# Mutating a minibinder against a cobalamin biosynthesis protein

The target is the bifunctional adenosylcobalamin biosynthesis protein from Gammaproteobacteria. The site considered here spans helices, loops and strands, and mixes hydrophobic side chains with polar and charged ones.

Target sequence: MIHLILGGARSGKSSYSEKQSLDVATQHEKQLHYIATAISFDTEMESRIELHQQQRDKRWQLHECPTKVPNLLSCFAHQDVILVDCLTLWLNNVLFELGDDARSQDIERRVDELVNAIAGCKGDIFLVSNEVGLGVIPMGNLTRKFVDHAGWMNQKIARVANNVTFVAAGLPLKMK

The starting binder has 63 residues and three helices: MLSLLEVIRLIIRALFRNGVPDFLESVYRFARRVARRRGFSLTDQTLFYIFIYYQILLEELEQ

Predicted starting complex, target first:
């Protein structure tokens, strides 16, 4: 099962996704995995995850994976519930890695690799992503490139997802 | 001596510690100031990376 959770900044999308993935893992006695796309100095997020895990007899596993999420997703099976938080930062990492001269097709190739890995994942996967185009958009070519590719990425993932939820003001709205 | 990634890490931590608003101009001005004091000049791509990273980090830590 593939769940895409969308929302804006401070929408509650991460809290909602954490609760949903934990509920599925608990209900079906599955292993819970957290894929952090932030670079290795994100210790406050790790502490939050650890506190959450201490409250339950679960094998919550942290994976720090800024860019190689497609490779990591191939390692899971039907006993795994996976939360990827978040794809917006994953895309930012990929754009930085590719550099200023990255062409649209180079970015699209990386996004397609991710989409294919999501579609082929054997675990129950929860994906957190921002609808960045709904926010205040600063001027500039880099902003437009990021916003466009983020929007296109979200569309491609939504096509392969079984469930799509939009979280606004802490409230979930089922889109698919 | 510091690598670009180490400079980015220092700037992101400083943004967070100082409670800089997650607006583009606020983040860019602060990031440029920190980098300049350390003898670095940041490209627009690096500034944009820092801005998006800081915005997302604030959301994830404040929920």
């Amino acid at each position: 099962m593939i769940h895409l959770i969308l929302g804006g900044a401070r929408s509650g999308k991460s809290s909602y996704s954490e609760k949903q993935s934990l509920d599925v893992a608990t209900q079906h006695e599955k292993q819970l995995h957290y894929i952090a796309t932030a670079i290795s100095f994100d210790t406050e997020m790790e502490s939050r995850i650890e506190l959450h895990q201490q409250q339950r007899d679960k094998r919550w596993q942290l994976h720090e994976c800024p860019t190689k999420v497609p490779n990591l997703l191939s390692c899971f099976a039907h006993q795994d519930v996976i939360l990827v938080d978040c794809l917006t930062l994953w895309l930012n990492n990929v754009l930085f890695e590719l550099g200023d001269d990255a062409r649209s097709q180079d970015i699209e190739r990386r996004v397609d690799e991710l989409v294919n890995a999501i579609a082929g994942c054997k675990g129950d996967i929860f994906l957190v992503s921002n609808e960045v185009g709904l926010g205040v958009i600063p001027m500039g070519n880099l902003t437009r490139k990021f916003v466009d590719h983020a929007g296109w990425m979200n569309q491609k993932i939504a096509r392969v997802a079984n469930n799509v939820t939009f979280v606004a003001a802490g409230l979930p709205l089922k889109m698919k | 001596m510091l690598s670009l990634l180490e400079v980015i890490r220092l700037i992101i931590r400083a943004l967070f510690r100082n409670g800089v608003p997650d607006f583009l101009e606020s983040v860019y001005r602060f990031a440029r100031r920190v980098a300049r004091r350390r003898g670095f000049s940041l490209t627009d791509q690096t500034l944009f990376y820092i801005f998006i990273y800081y915005q997302i980090l604030l959301e994830e830590l404040e929920q």

All structures and binding changes described here are computational predictions, not observations. Each step applies its mutations to the running best, which at first is the starting binder.

## Step 1: p.Tyr53Gln

Problem: What happens to binding when the binder carries p.Tyr53Gln?

Solution: Predicted binding improves greatly, and the mutation is carried forward. On binder helix 3, Tyr53 lies against target Ile39, Phe41 and Leu89 and hydrogen-bonds to the Ile39 backbone. Glutamine instead bonds to target Asn92 and Asn93, suggesting that a slimmer amide suits this polar spot. Binder Leu4 also gains contact with target Phe96.

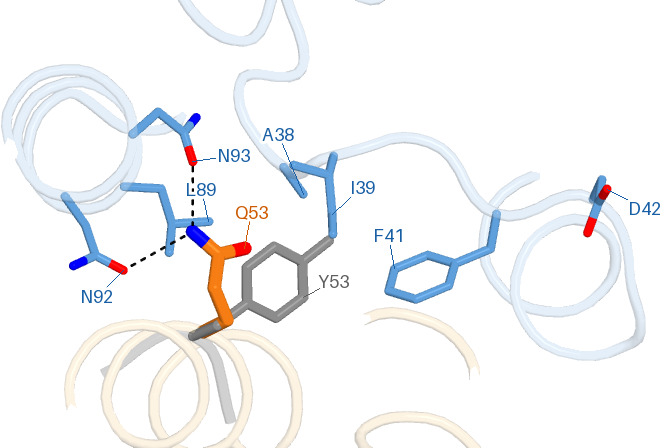
Close-up of p.Tyr53Gln, with the old side chain gray, the new one orange, and target residues including Ile39, Asn92 and Asn93 blue. In every panel, a dashed line is a polar contact in that particular model; the discussion ignores those that don't recur across predictions.

## Step 2: p.Arg9Lys/p.Ile12Leu/p.Gln45Leu

Problem: Tighter or looser binding after p.Arg9Lys/p.Ile12Leu/p.Gln45Leu?

Solution: Tighter, as modelled, making this the running best. On binder helix 1, positions 9 and 12 still touch target Phe41, now joined by binder Arg13 and Phe16. On helix 3, Leu45 gives up glutamine's hydrogen bonds to the target backbone but stays against target Phe96, Gly99 and Asp100. Better covering of the two target rings may explain the gain, though no single mutation can be credited.

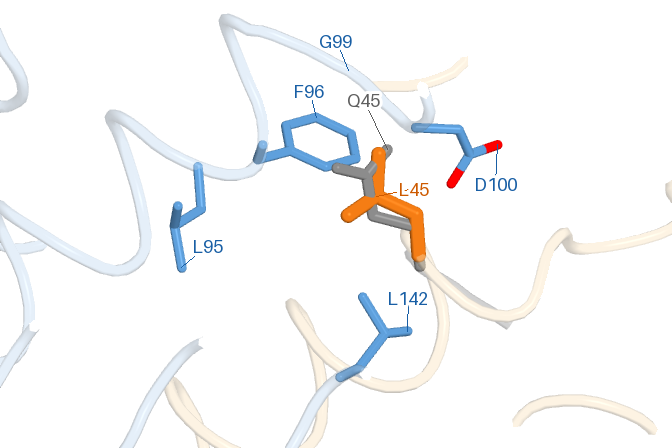
Close-up of p.Gln45Leu with target Phe96, Gly99 and Asp100.

## Step 3: p.Ile52Phe/p.Ile56Tyr

Problem: Is binding diminished in the p.Ile52Phe/p.Ile56Tyr variant?

Solution: Yes, predicted binding falls sharply. On binder helix 3, position 52 keeps target Phe146 but trades Asn92 for Thr88 and Leu89. Position 56 leaves target Thr88 and reaches Ala38, Asp85 and Cys86. Despite the added contacts, two aromatic rings may be too bulky for the helix to seat well.

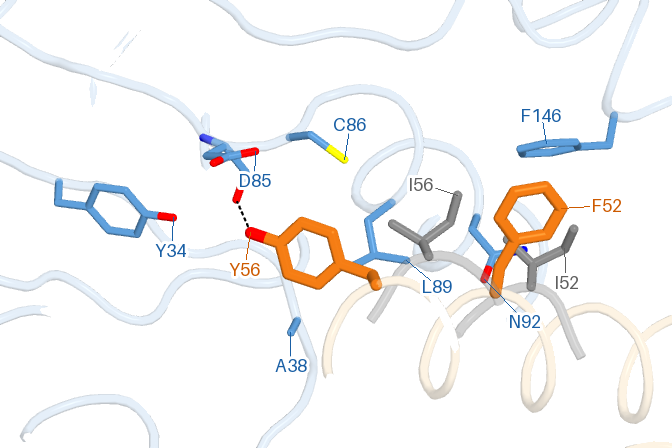
Close-up of p.Ile52Phe/p.Ile56Tyr with target Asp85, Leu89 and Phe146.

## Step 4: p.Lys9Glu/p.Asp44Leu/p.Glu62Met

Problem: How does binding respond to p.Lys9Glu/p.Asp44Leu/p.Glu62Met?

Solution: It is expected to deteriorate severely. The variant cannot be placed reliably on the target, so only the old contacts offer clues. Binder Lys9 engages target Ser40 and Phe41, binder Glu62 pairs with target Arg10, and binder Asp44 merely grazes target Leu142. Reversing one charge and removing a salt bridge could both contribute.

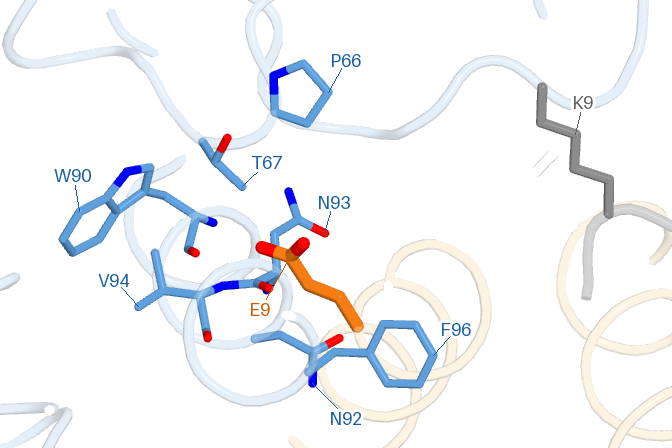
Close-up of p.Lys9Glu, overlaid on the earlier design's pose, with target Asn92, Asn93 and Phe96.

## Step 5: p.Asp22Ser/p.Ile52Gly/p.Leu61Ala

Problem: Tighter or looser after p.Asp22Ser/p.Ile52Gly/p.Leu61Ala?

Solution: Far looser in the prediction, with no trustworthy bound arrangement. Beforehand, binder Ile52 touches target Asn92 and Phe146, binder Leu61 touches target Met45, and the binder's loop residue Asp22 has no stable partner. Trimming two hydrophobic side chains probably strips packing from helix 3.

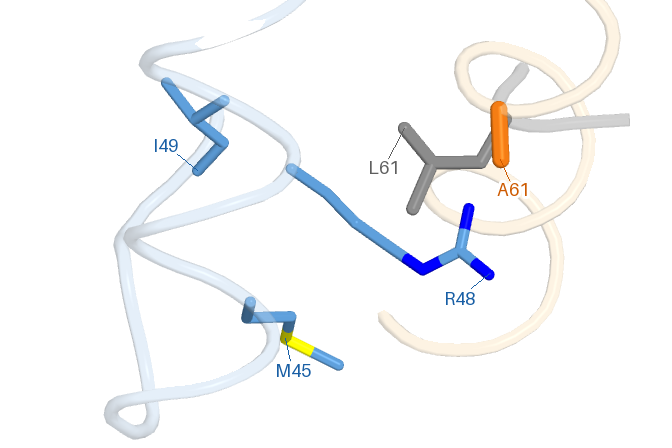
Close-up of p.Leu61Ala with target Met45, Arg48 and Ile49.

## Step 6: p.Glu60Lys/p.Leu61Met

Problem: Is binding diminished by p.Glu60Lys/p.Leu61Met?

Solution: No; computed binding is enhanced, and both mutations join the running best. Near the end of binder helix 3, Glu60 sits close to the similarly negative target Asp85. Lysine forms a salt bridge there and also touches target Ile49. Binder position 61 shifts from target Met45 to Ile49. Turning repulsion into attraction is a plausible explanation, although the mutations are not tested separately.

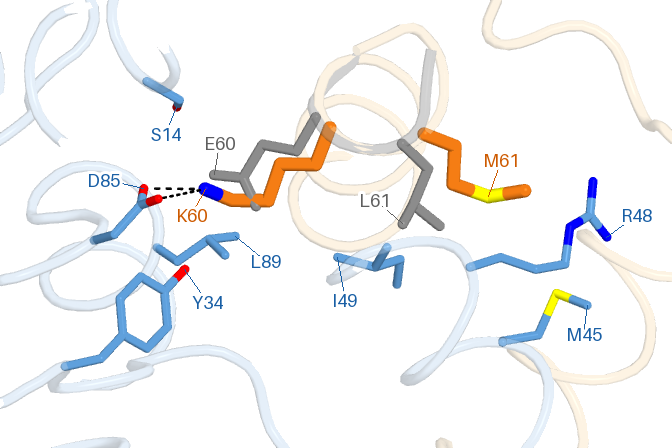
Close-up of p.Glu60Lys/p.Leu61Met with target Met45, Ile49 and Asp85.

## Step 7: p.Ile56His

Problem: What happens to binding with p.Ile56His?

Solution: It is predicted to deteriorate. Binder Ile56 rests on target Thr88 and Leu89, whereas histidine touches Cys86 and Leu89. As with tyrosine earlier, the ring loses the threonine contact, suggesting that this spot prefers a branched aliphatic side chain to a polar ring.

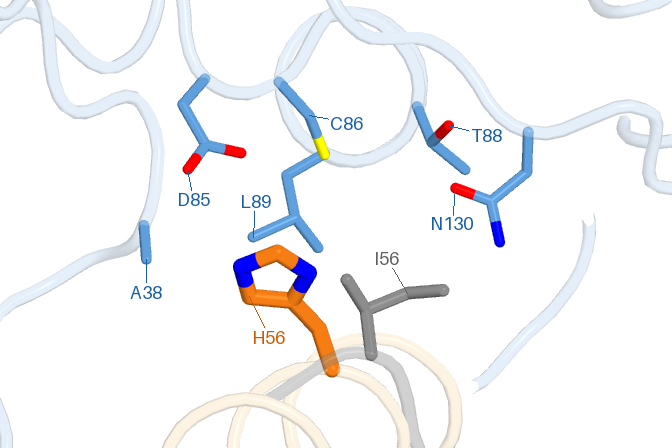
Close-up of p.Ile56His with target Cys86, Thr88 and Leu89.

## Step 8: p.Phe16Leu

Problem: Does p.Phe16Leu tighten or loosen binding?

Solution: It loosens modelled binding. On binder helix 1, Phe16 lies against target Phe41 and Met45. Leucine touches target Ile49 instead, and binder Arg13 loses its hydrogen bond to the target Phe41 backbone. Hydrophobicity alone seems insufficient here: the ring's breadth and reach probably matter.

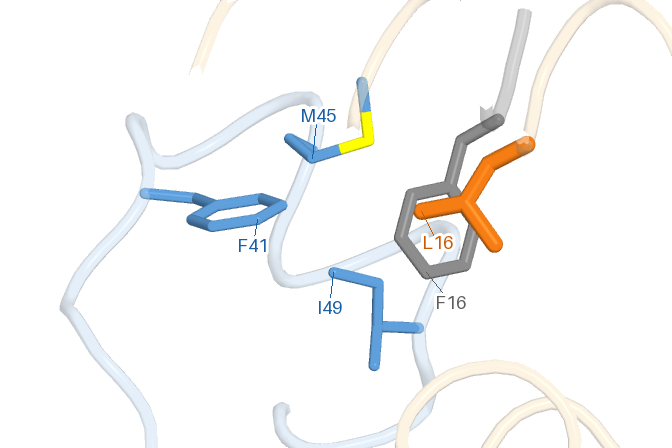
Close-up of p.Phe16Leu with target Phe41, Met45 and Ile49.

## Step 9: p.Leu24Gln/p.Ile52Gly

Problem: Is binding diminished in the p.Leu24Gln/p.Ile52Gly variant?

Solution: Yes, according to the prediction. Position 24 on binder helix 2 touches target Pro138 with either side chain. Binder Gly52, however, loses target Phe146 and only brushes Leu89 and Asn92, while binder Phe51 leaves target Pro138. The contacts cast more suspicion on the glycine.

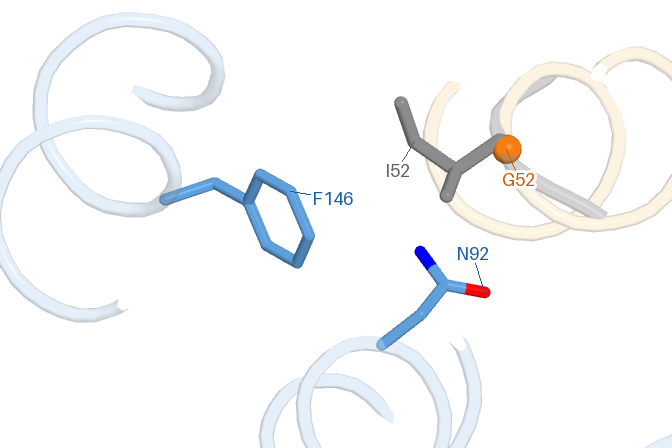
Close-up of p.Ile52Gly with target Asn92 and Phe146.

## Step 10: p.Ile52Gly

Problem: What happens to binding with p.Ile52Gly alone?

Solution: Computed binding deteriorates sharply. The binder again loses its close fit against target Asn92 and Phe146, and this time one mutation is responsible. Glycine probably leaves a cavity and may also make helix 3 less stable. The contacts do not clearly explain why the previous pair suffers less.

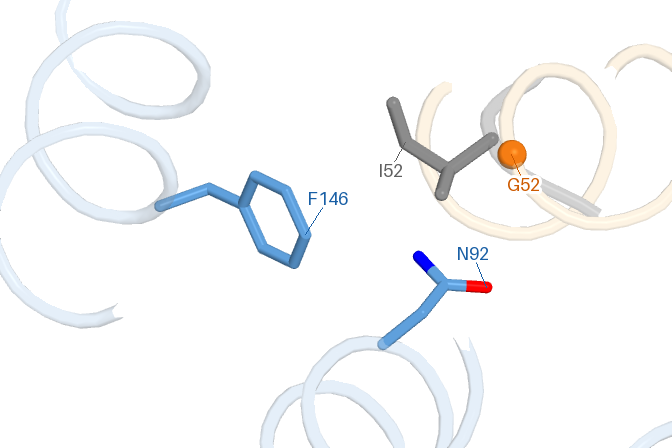
Close-up of p.Ile52Gly beside target Asn92 and Phe146.

## Step 11: p.Ser3Thr/p.Phe16Leu/p.Leu57Ala

Problem: Tighter or looser after p.Ser3Thr/p.Phe16Leu/p.Leu57Ala?

Solution: Looser, by prediction. Binder Leu16 keeps target Phe41 but loses Met45, and Ala57 on binder helix 3 keeps target Phe41 but loses Ile49. Binder position 3 makes no lasting contact either way. Since p.Phe16Leu is unfavorable alone, the cost of the other two remains uncertain.

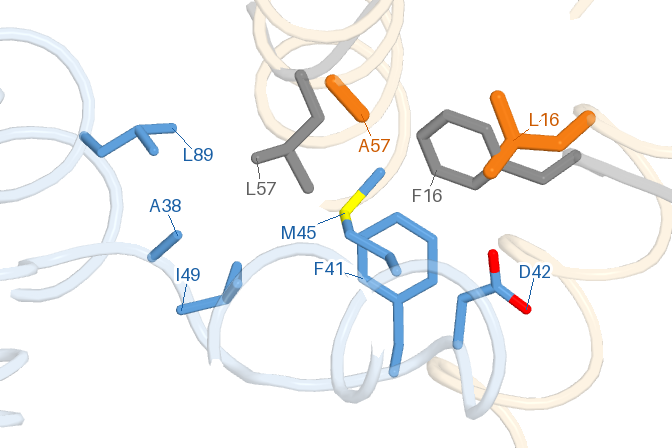
Close-up of p.Phe16Leu/p.Leu57Ala with target Phe41, Met45 and Ile49.

## Step 12: p.Ile52Gly/p.Gln55Ala

Problem: Does p.Ile52Gly/p.Gln55Ala diminish binding?

Solution: Yes, a large loss is predicted. Position 55 on binder helix 3 has no steady partner before or after, while binder Gly52 again fails to reach target Phe146. The missing isoleucine seems enough to account for the result.

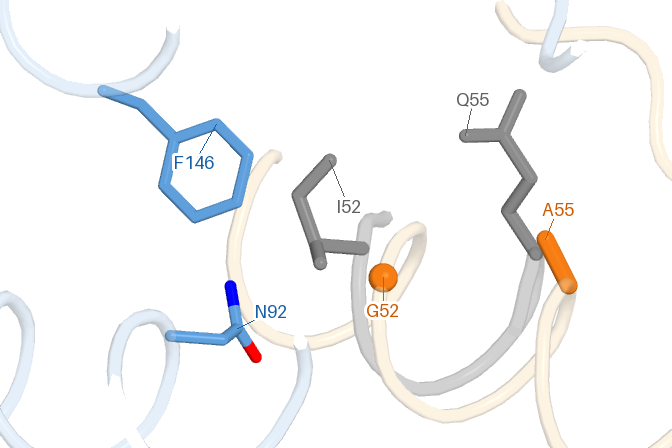
Close-up of p.Ile52Gly/p.Gln55Ala with target Asn92 and Phe146.

## Step 13: p.Glu62Ser

Problem: What happens to binding when the binder carries p.Glu62Ser?

Solution: It is expected to stay about level, and the mutation is not kept. In the running best, binder Glu62 lies against target Arg10 without its earlier salt bridge. Serine hydrogen-bonds to the same arginine, apparently a fair exchange at the tip of helix 3.

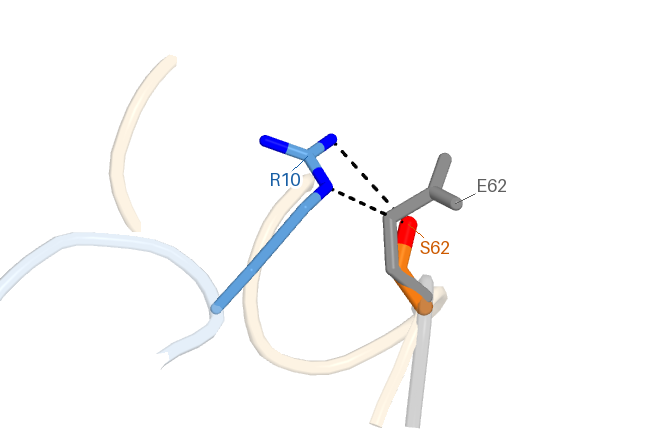
Close-up of p.Glu62Ser with target Arg10.

## Step 14: p.Ile8Ala/p.Leu57Lys/p.Glu62Lys

Problem: Tighter or looser after p.Ile8Ala/p.Leu57Lys/p.Glu62Lys?

Solution: Much looser, as computed, and the binder's placement becomes uncertain. Judging from the old contacts, binder Ala8 offers target Phe96 less surface, binder Lys57 puts a charge against hydrophobic target Phe41 and Ile49, and binder Lys62 may repel target Arg10. Any of these could contribute.

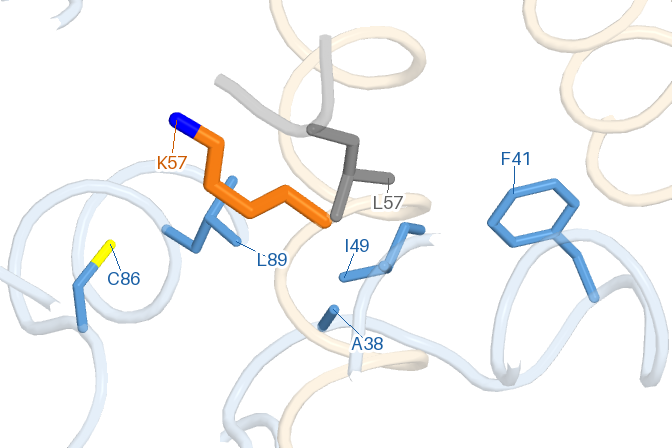
Close-up of p.Leu57Lys, overlaid on the earlier design's pose, with target Phe41, Ile49 and Leu89.

## Step 15: p.Ile52Gly/p.Leu57Ala

Problem: Is binding diminished in the p.Ile52Gly/p.Leu57Ala variant?

Solution: Yes, modelled binding drops steeply. Binder Gly52 loses target Phe146, and binder Ala57 trades target Ile49 for Met45. Nearby, binder Tyr49 loses both its contact with target Asn92 and its hydrogen bond to Asn93, suggesting that hollowing this helix face also unsettles its neighbors.

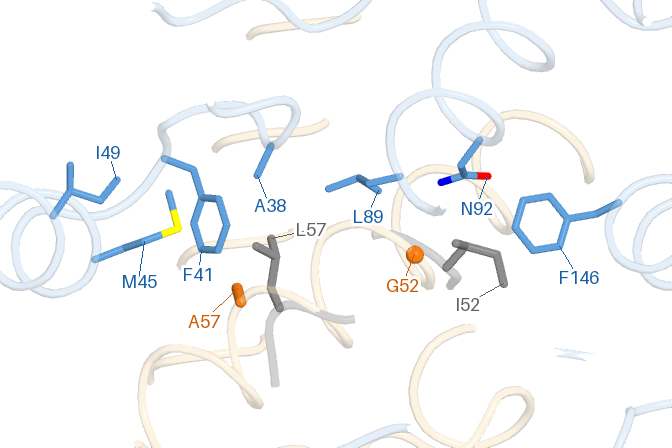
Close-up of p.Ile52Gly/p.Leu57Ala with target Phe41, Ile49, Asn92 and Phe146.

## Step 16: p.Leu24Gln

Problem: How does binding respond to p.Leu24Gln alone?

Solution: Predicted binding stays roughly level, so leucine remains. Glutamine preserves the contact with target Pro138, which seems not to require a fully hydrophobic partner. Binder Arg13 and Phe16 lose contact with target Phe41, and why this carries no clear cost is unexplained.

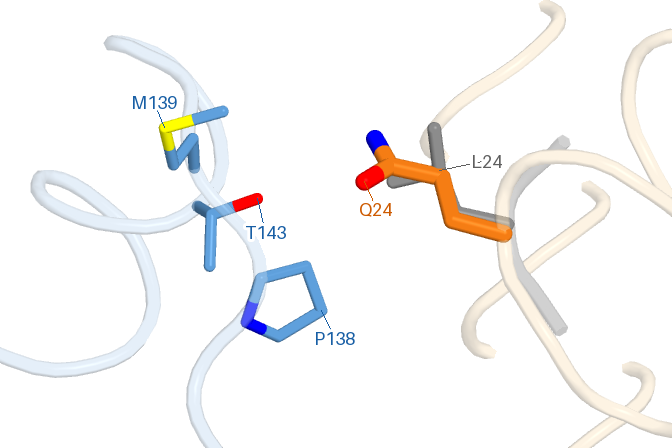
Close-up of p.Leu24Gln with target Pro138, Met139 and Thr143.

## Step 17: p.Phe23Asp

Problem: Tighter or looser after p.Phe23Asp?

Solution: Neither, really, in the prediction, and the running best stands. This binder loop position has no stable target contact with either side chain. Binder Leu24 and Phe51 slip away from target Pro138, which suggests that those contacts contribute little.

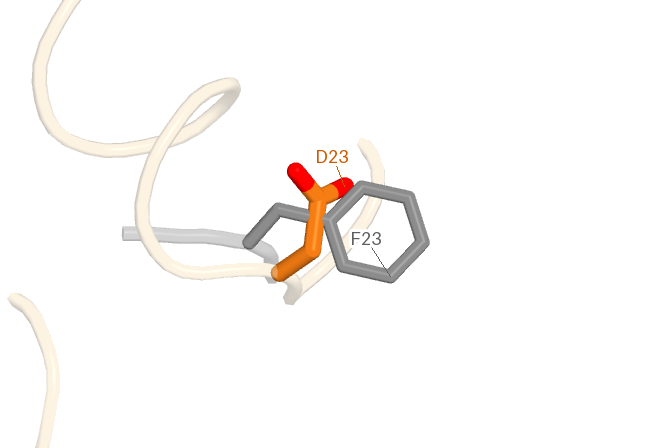
Close-up of p.Phe23Asp, with no target residue near enough to draw.

## Step 18: p.Leu4Trp

Problem: Is binding diminished by p.Leu4Trp?

Solution: Yes, computed binding is greatly diminished. At the start of binder helix 1, Leu4 touches only target Phe96, while tryptophan also reaches Ile39, Thr67, Asn93 and Glu97. Yet binder Lys9 loses its bond to the target Ser40 backbone, and binder Leu45 leaves target Phe96. The large ring appears to gain contacts by pushing the binder into a poorer position.

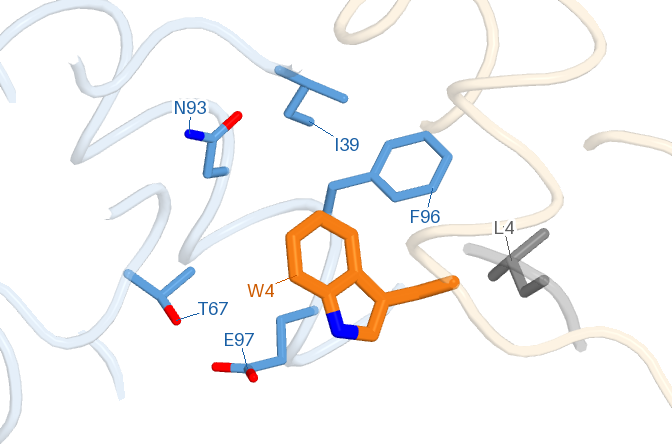
Close-up of p.Leu4Trp, with the old binder overlaid on the new pose, beside target Ile39, Asn93 and Phe96.

## Step 19: p.Asp22Ala/p.Arg29Glu

Problem: What happens to binding with p.Asp22Ala/p.Arg29Glu?

Solution: It is expected to stay about level, and neither mutation is kept. Binder positions 22, in a loop, and 29, on helix 2, lack persistent target contacts before and after, which probably explains why their charges matter little.

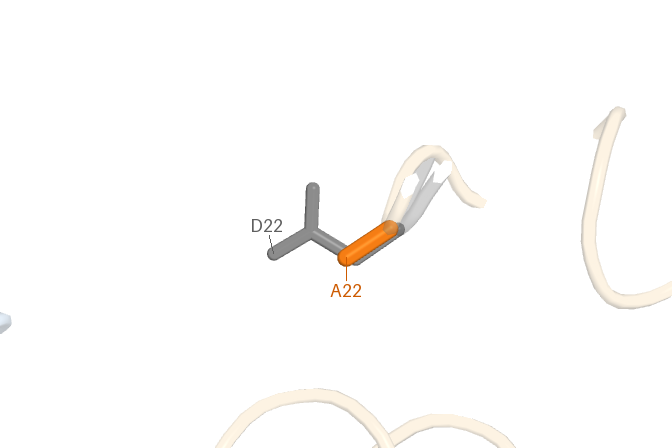
Close-up of p.Asp22Ala, with no target residue near enough to draw.

## What this target wants from a binder

The best design carries p.Arg9Lys/p.Ile12Leu/p.Gln45Leu/p.Tyr53Gln/p.Glu60Lys/p.Leu61Met. It is predicted to bind far better than the start, with a confidently modelled interface.

Final sequence: MLSLLEVIKLILRALFRNGVPDFLESVYRFARRVARRRGFSLTDLTLFYIFIQYQILLEKMEQ

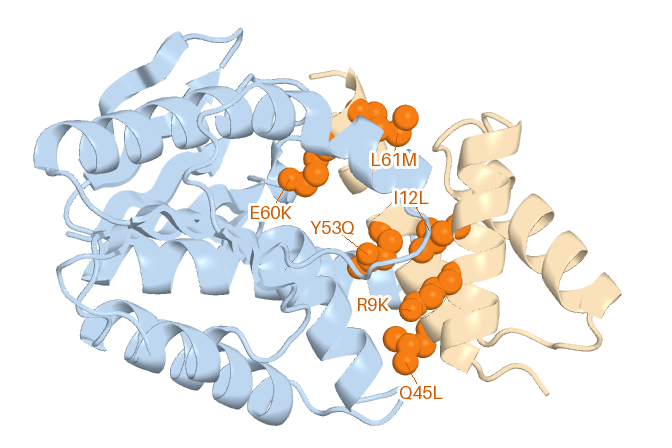
The final complex, with the target pale blue, the binder pale orange, and side chains that differ from the start as orange spheres.

The predictions favor a central helix with medium-sized aliphatic side chains: binder Ile52 against target Asn92 and Phe146, binder Ile56 against target Thr88 and Leu89, and, less certainly, binder Leu57 against target Phe41 and Ile49. They also favor matched polar partners, with binder Tyr49 and Gln53 bonding to target Asn93, binder Lys60 pairing with target Asp85, and binder Glu59 with target Lys13. Of these polar residues, only Gln53 is tested alone.

Two target rings are well covered in the favored design. Target Phe41 meets binder positions 9, 12, 13 and 16, with phenylalanine preferred over leucine at 16. Target Phe96 meets the aliphatic binder residues Leu4, Ile8 and Leu45.

In the binder, the predictions argue against glycine at 52, tyrosine at 53, polar rings at 56 and tryptophan at 4. Combined mutations also cast doubt on negative charge at 9 or 60 and positive charge at 57 or 62. Positions 22, 23, 24 and 29 appear tolerant, and 62 accepts serine. Overall, suitable size and charge seem to matter more than adding contacts.